# Side-chain replacements in a minibinder for a peptidase M15A domain protein

The starting design was a 92-residue minibinder that set three strands, a helix and a loop against its target, a Peptidase M15A C-terminal domain-containing protein from Pseudomonadota. All structures and binding effects described here were computed, not measured.

Target sequence: MNLKLSFHPEFCQDTLCHSDTALRCGLDNSCPPELLDNLGRLSALLGDIHRSLNICTGALKVNSGFRAEALNEKVGGVPNSQHCVGLAADVVCPEFGSPYDLALAIAQLPCEFDQLILEFGKWVHVSAAPLGQTPRRECLSIFSKDEGYLEGIVKR

Starting binder sequence: NIKKLLGLHFNKNYKDYELKGIALLEVEDKKGKEIKPLYRMILSVKEKGGKKPSAVFEDFPAEDIDIDDEDSVIKKFEKAVKKAIEKQKEEQ

Computed backbone of the complex, before any changes:
């Protein structure tokens, strides 16, 4: 790709790579240069969501964006997580509504998310598709590892 | 910009509330073999001094709204706002 990287100001590289767990554990969570195009695509997706819902500046919170492999293992993330390639963020927006409300609202937008997952009723996992792949717009919910993924954005 | 118009209308007429989010989308509803266009309104509203917003989702058949007529859009918006306020009162 020959395009210059551009990050949405609300979803800059610092915001998408920040991890209190990484800081507490002494882990480097800097995004490698080869994944910055992915992170830029994630930033643009989050910006589209923020704009489409007319959410106040700073209200869409990124709890977890990019995860280096060591951080992903520390937090119990799955192998090959979209977070590890800079394509996913876990977000909340208490000023907008519950994680269920937020997930349901994003699901109804025309934005080009790949996966949208309501996780444990506590946050929304949203991901962009890799360059050259068609976004799936796949909506899932998970409330426990034993139960696994459910189709759609489910209220519990 | 229609979302800006609705925001100004909200602030003028619902001074005890804050508009925390709004979207107005054109979507398609498929029922059997028929594809029907509709408009989808997403609102989040919070009472000033309250702790949590309430979000509502309202779909309108496209034939029931003239998107180019501000009064038509405002009438539908008013229905959605009243539902959000009612939900706010129940959840607070």
């Amino acid at each position: 790709m020959n395009l210059k990287l551009s990050f949405h100001p609300e979803f800059c590289q610092d915001t998408l790579c920040h991890s209190d767990t990484a800081l507490r554990c002494g882990l480097d969570n800097s995004c490698p240069p080869e994944l910055l195009d992915n992170l830029g695509r994630l930033s643009a997706l989050l910006g589209d969501i923020h704009r489409s819902l007319n959410i106040c500046t700073g209200a869409l919170k990124v709890n977890s964006g990019f995860r280096a492999e060591a951080l992903n293992e520390k937090v119990g993330g799955v192998p090959n997580s979209q977070h590890c390639v800079g394509l996913a963020a876990d977000v909340v927006c208490p000023e907008f509504g519950s994680p269920y409300d937020l997930a349901l609202a994003i699901a109804q937008l025309p934005c080009e998310f790949d996966q949208l997952i309501l996780e444990f009723g506590k946050w929304v996992h949203v991901s962009a598709a890799p360059l050259g792949q068609t976004p799936r717009r796949e909506c899932l919910s998970i409330f426990s590892k034993d139960e696994g993924y459910l189709e759609g954005i489910v209220k519990r | 910009n229609i979302k800006k118009l609705l925001g100004l209308h909200f602030n003028k007429n619902y001074k005890d509330y804050e508009l925390k989010g709004i979207a107005l989308l054109e979507v398609e509803d498929k029922k059997g073999k028929e594809i029907k266009p509709l408009y989808r309104m997403i609102l989040s509203v919070k009472e000033k001094g309250g702790k949590k917003p309430s979000a509502v989702f309202e779909d309108f058949p496209a034939e029931d709204i003239d998107i180019d007529d501000e009064d038509s859009v405002i009438k539908k918006f008013e229905k959605a706002v009243k539902k959000a306020i009612e939900k706010q009162k129940e959840e607070q």

On the binder's first strand, I22 formed a backbone-to-backbone hydrogen bond with target L53, K20 made a salt bridge with target E95, and L25 lay against target L109 and P110. From the second and third strands, R40, I42, A55 and F57 covered the target helix bearing D101, L104, A105 and Q108. Binder S44 and P53 met target F96, while binder K3 reached the target backbone at R51 and S52.

Each variant was built on and compared with the baseline, the best design up to that point.

## K3->L + L5->S + K20->R

Binder K3 hydrogen-bonded to target R51 and S52, and K20 paired with target E95; L5 had no stable contact. The replacements were predicted to be highly detrimental to binding and were discarded. No reliable binding position emerged. A leucine side chain cannot donate lysine's hydrogen bonds, a plausible cause, although the three effects were not separated.

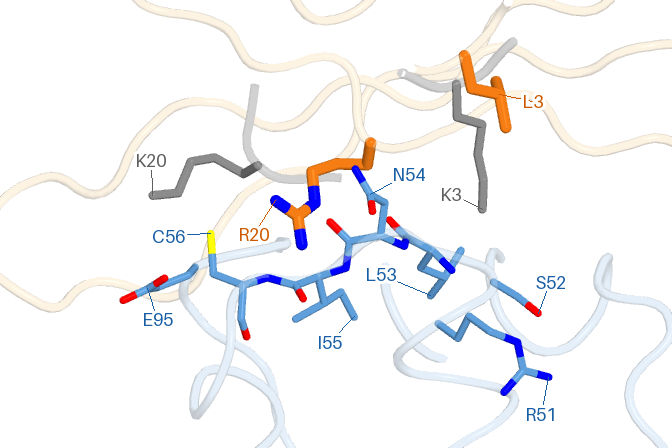
K20->R and K3->L are overlaid on the baseline pose near target R51 to C56 and E95, with old side chains gray, new ones orange and target residues blue. Each close-up shows one of several predicted models, with close polar atoms joined by dashes; only those that persist from model to model count as bonds in the text.

## I22->L + K82->E + K89->E

Besides its backbone bond, binder I22 touched target N54, whereas the two lysines, on the second helix, had no lasting target partner. The combination seemed to enhance predicted affinity and became the baseline. L22 kept the bond to target L53 but lost the N54 contact. The contacts did not explain the gain.

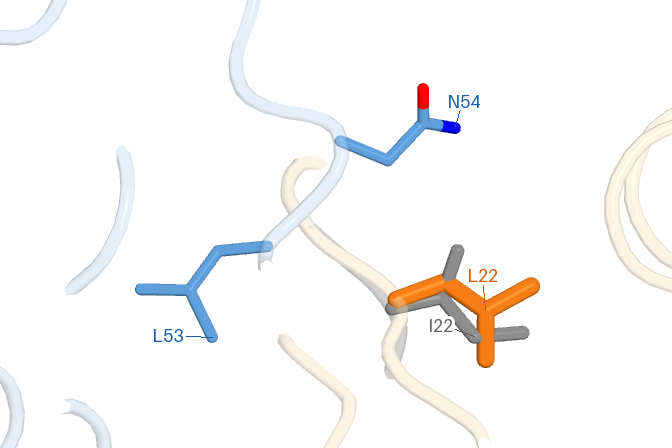
I22->L is shown beside target L53 and N54.

## K12->E + F57->Y + I85->M

Binder F57 rested on target L104 and A105, while the helical K12 and I85 made no regular contact. Computed affinity worsened sharply, and the baseline stood. The variant could not be placed with confidence. Tyrosine's hydroxyl may have suited that nonpolar patch poorly, but the other replacements could also have contributed.

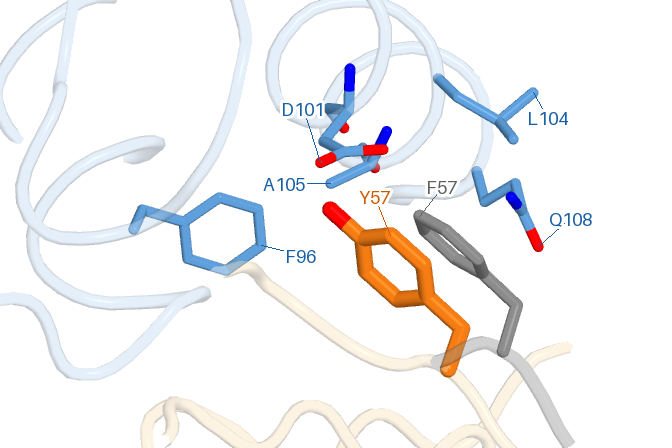
F57->Y is overlaid on the baseline pose near target F96, D101, L104, A105 and Q108.

## L25->F + E58->K

Binder L25 touched target L109, and E58, on the third strand, had no persistent partner. In the calculations, the pair appeared to compromise binding severely and was dropped. F25 nevertheless spread across target Q108, L109 and P110, so the contacts left the loss unexplained. The charge reversal at binder position 58 may have acted indirectly.

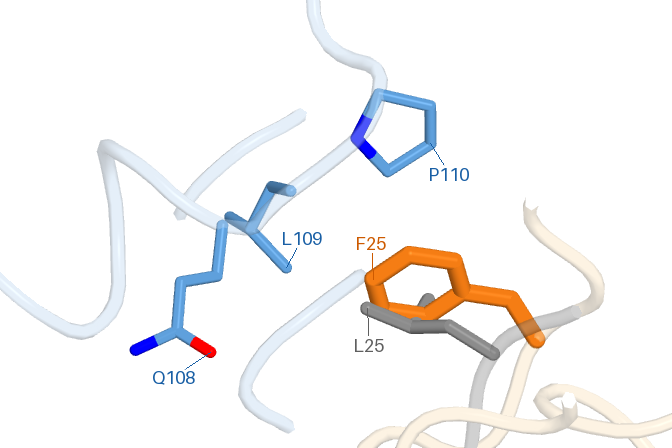
L25->F is shown with target Q108, L109 and P110.

## L25->F + K46->R

Binder L25, which met target L109, was replaced along with K46, a second-strand residue without stable target contact. This was predicted to impair binding greatly and was not kept. No dependable complex was obtained, leaving no contacts from which to assign a cause.

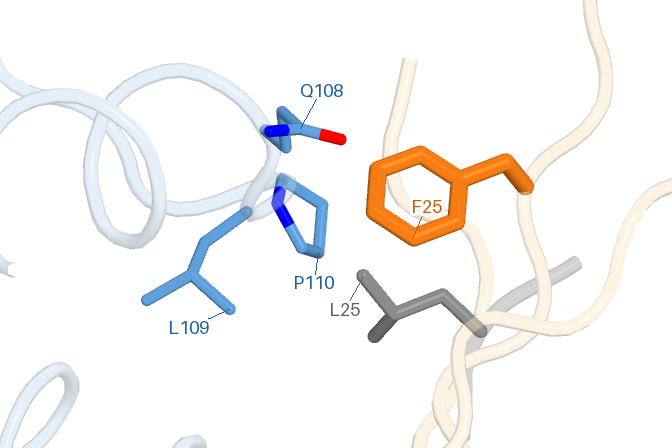
L25->F is superimposed on the baseline pose beside target Q108, L109 and P110.

## R40->H + I42->F

On the binder's second strand, R40 lay against target Q108 and hydrogen-bonded to it, and I42 touched target A105. Adding these replacements was expected to make binding much weaker, so the baseline remained. The binding position became uncertain. Histidine may have been too short to preserve the hydrogen bond, or phenylalanine too bulky to fit against the helix.

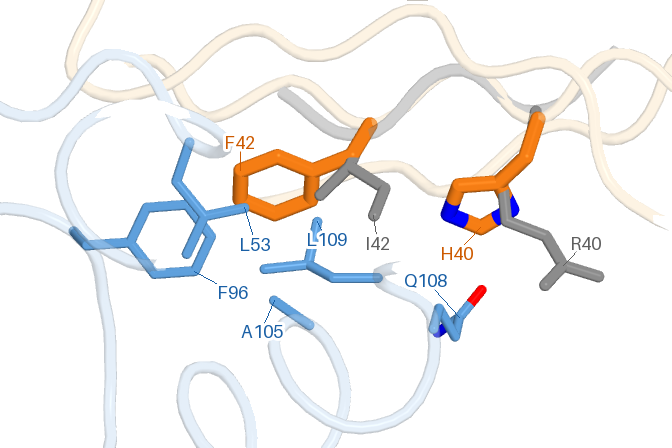
R40->H and I42->F are overlaid on the baseline pose near target L53, F96, A105, Q108 and L109.

## L25->F + F57->Y

Binder L25 contacted target L109, and F57 contacted target L104 and A105. Together the replacements appeared largely inconsequential for predicted binding and were not adopted.

F25 covered target Q108 to P110, while Y57 touched only target Q108. Binder I42 shifted from target A105 to L109, binder A23 met target L53, and binder K87 formed a salt bridge with target D101. These gains may have offset the packing lost along the target helix.

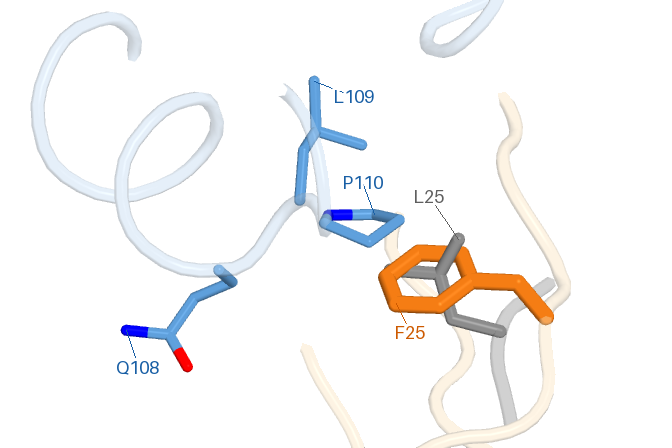
L25->F is drawn against target Q108, L109 and P110.

## L8->K + L25->F

Binder L8, on the first helix, had no consistent target contact, and L25 touched target L109. The pair seemed to enhance modelled affinity and was carried forward as the baseline.

F25 spanned target Q108, L109 and P110, binder A23 gained contact with target L53, and binder R40 hydrogen-bonded to the backbone of target Q108. The broad ring probably covered the helix end more fully than leucine. Yet F25 had also appeared in neutral and much poorer variants, so K8 may have mattered despite making no stable contact, perhaps by putting a polar side chain on the binder's surface.

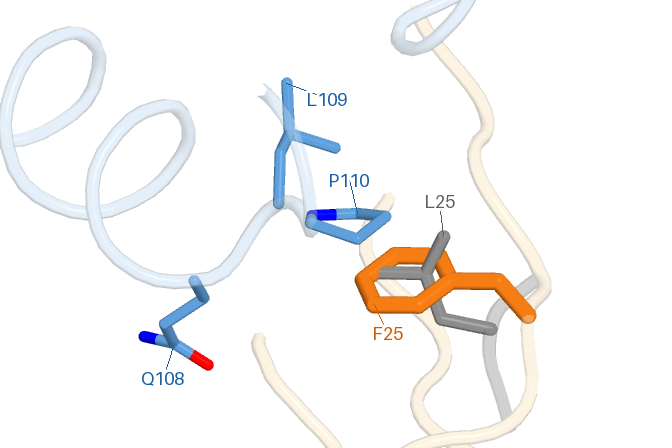
L25->F is shown next to target Q108, L109 and P110.

## K3->R + L22->R + I42->N

Binder K3 bonded to the backbone of target R51 and S52, L22 to that of target L53, and I42 rested on target A105. Predicted affinity fell steeply, and the variant was set aside. It had no reliable docked arrangement. Polar asparagine could have spoiled a hydrophobic contact, although either arginine might also have interfered.

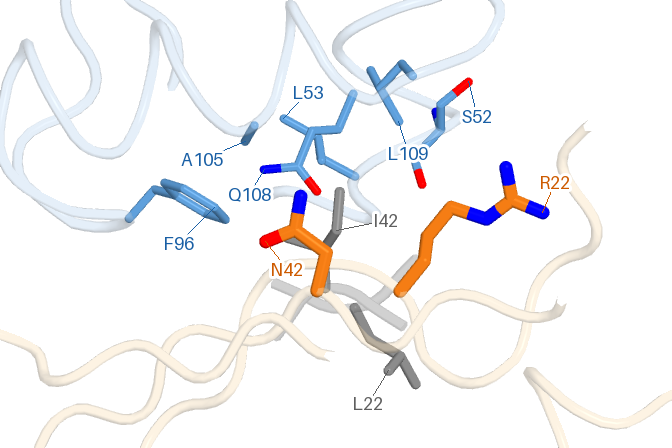
I42->N and L22->R are overlaid on the baseline pose near target S52, L53, F96, A105, Q108 and L109.

## G7->S + F57->Y

In this baseline, binder F57 lay across target L104, A105 and Q108; G7, on the first helix, lacked a regular partner. By calculation, the pair appeared to compromise binding and was rejected. Y57 retained only target Q108, which binder I42 also reached. Losing hydrophobic packing on target L104 and A105 was the likely cost.

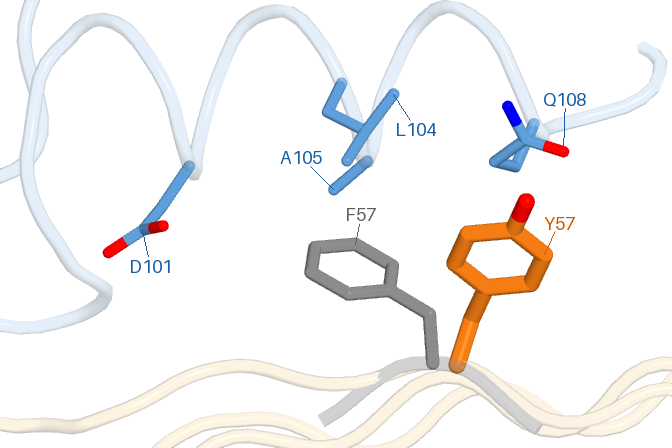
F57->Y is shown with target D101, L104, A105 and Q108.

## G50->A + F57->Y

Binder G50 sat in a loop without lasting target contact, while F57 covered target L104, A105 and Q108. The replacements appeared to impair predicted binding, leaving the baseline unchanged. Y57 again kept only target Q108, joined there by binder I42, and binder P53 lost target E95. A repeated loss with a different companion pointed toward tyrosine, though the loop change may have contributed.

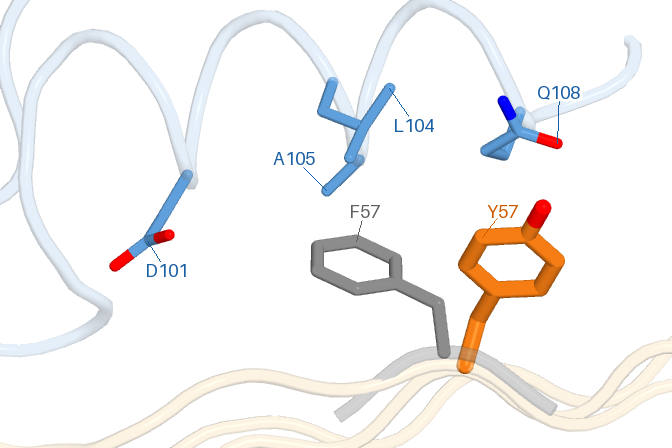
F57->Y is drawn beside target D101, L104, A105 and Q108.

## K20->I + F25->W + I42->F

Binder K20 paired with target E95, F25 covered target Q108 to P110, and I42 met target A105. Introducing all three replacements was expected to make binding far weaker, and none was retained. The modelled complex was unreliable. Isoleucine could not form the salt bridge, and the two larger aromatic side chains may have crowded the interface.

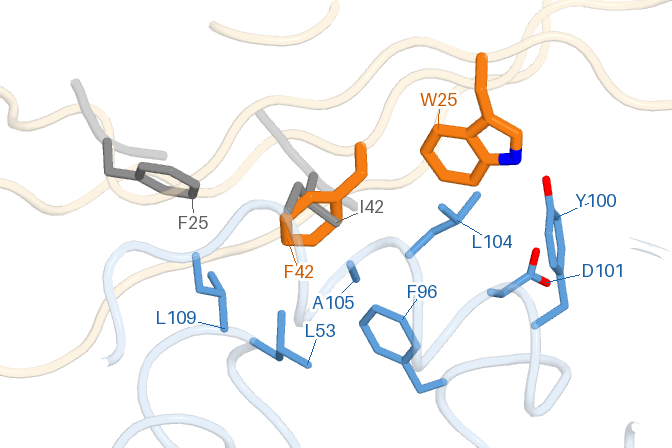
I42->F and F25->W are shown with target L53, F96, Y100, D101, L104, A105 and L109.

## K46->R + F57->Y

Binder K46 had no stable partner, and F57 touched target L104, A105 and Q108. The pair appeared detrimental to computed binding and was dropped. Y57 held only target Q108, and binder I42 moved from target A105 to Q108. Both side chains thus left the small nonpolar A105, which probably loosened the packing.

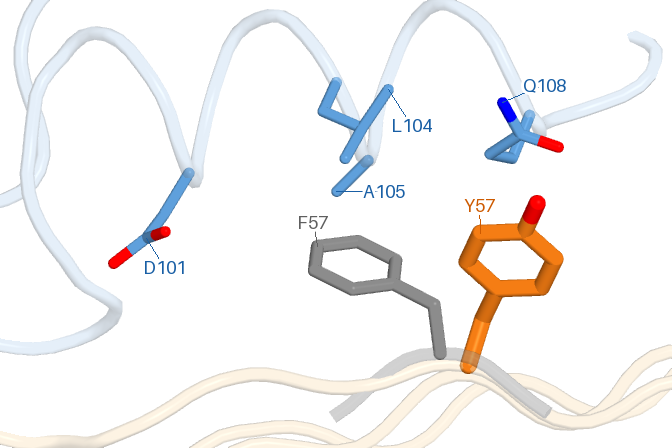
F57->Y is shown near target D101, L104, A105 and Q108.

## G21->Y + A55->Y + K87->N

Binder G21, on the first strand, grazed target L53, N54 and F96, while A55 sat against target F96 and D101; K87 made no persistent contact. Predicted affinity worsened greatly, and the baseline was kept. No convincing binding position was found. Glycine and alanine probably let the strands approach the target closely, leaving little room for tyrosine at one or both sites.

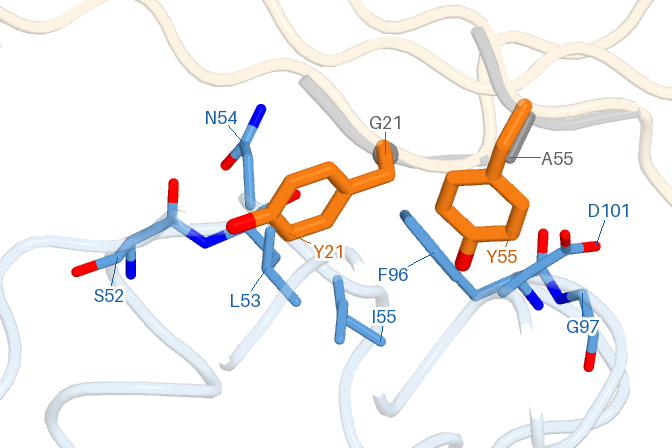
A55->Y and G21->Y are overlaid on the baseline pose near target S52 to I55, F96, G97 and D101.

## K12->E + F57->Y

Binder K12 lacked a regular contact, whereas F57 engaged target L104, A105 and Q108. Modelling suggested that the pair compromised binding, and it was not adopted. Y57 once more touched only target Q108. Binder I42 gained target Q108 and binder K87 formed a salt bridge with target D101, but these apparently did not repay the lost nonpolar contacts.

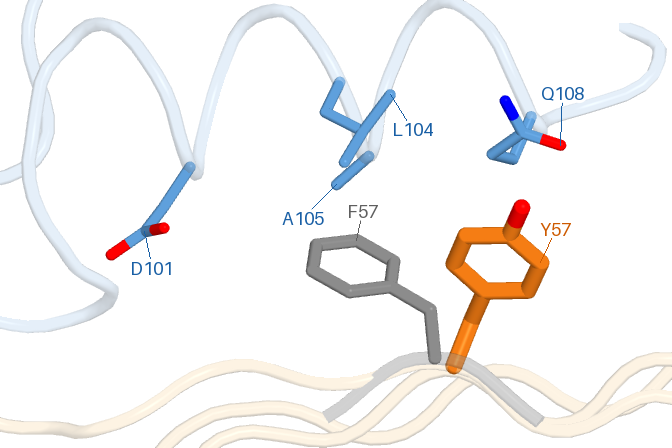
F57->Y is drawn with target D101, L104, A105 and Q108.

## The resulting design: L8->K + I22->L + L25->F + K82->E + K89->E

The best design carried these five replacements. Its interface was modelled with confidence, and its predicted binding was far better than that of the starting design.

Final binder sequence: NIKKLLGKHFNKNYKDYELKGLALFEVEDKKGKEIKPLYRMILSVKEKGGKKPSAVFEDFPAEDIDIDDEDSVIKKFEKAVEKAIEKQEEEQ

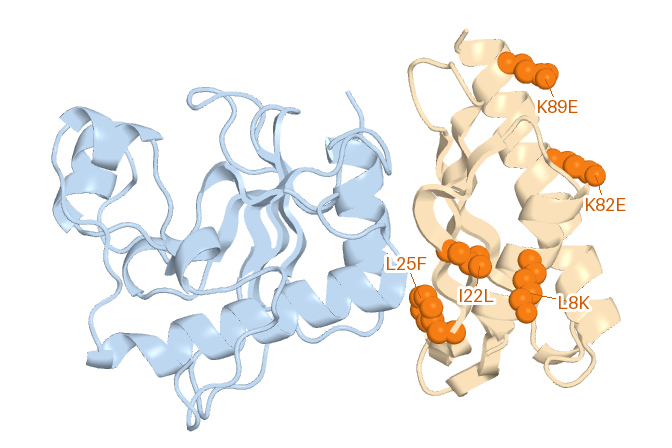
The whole final complex is shown with the target pale blue, the binder pale orange and side chains differing from the start as orange spheres.

## What this target wants from a binder

The predictions favored a closely fitted hydrophobic face: binder F57 on target L104, A105 and Q108, an aliphatic I42 on target A105, and F25, accompanied by K8, over target Q108 to P110. Small residues at binder positions 21, 23 and 55 appeared to allow close approach, and binder P53 rested on target E95 and F96.

Polar contacts completed the favored interface. Binder K20 supplied a positive charge for target E95, and binder L22 paired its backbone with target L53. Binder K3 hydrogen-bonded to the target backbone at R51 and S52, as binder R40 did at target Q108 and binder S44 at target F96.

The predictions generally disfavored tyrosine at binder position 57, aromatic or polar residues at 42, bulk at 21 and 55, and replacement of K3, K20 or R40. Because replacements always came in groups, these preferences remained inferences. The favored design extended nonpolar coverage at the end of the target helix while preserving the packing on target L104 and A105.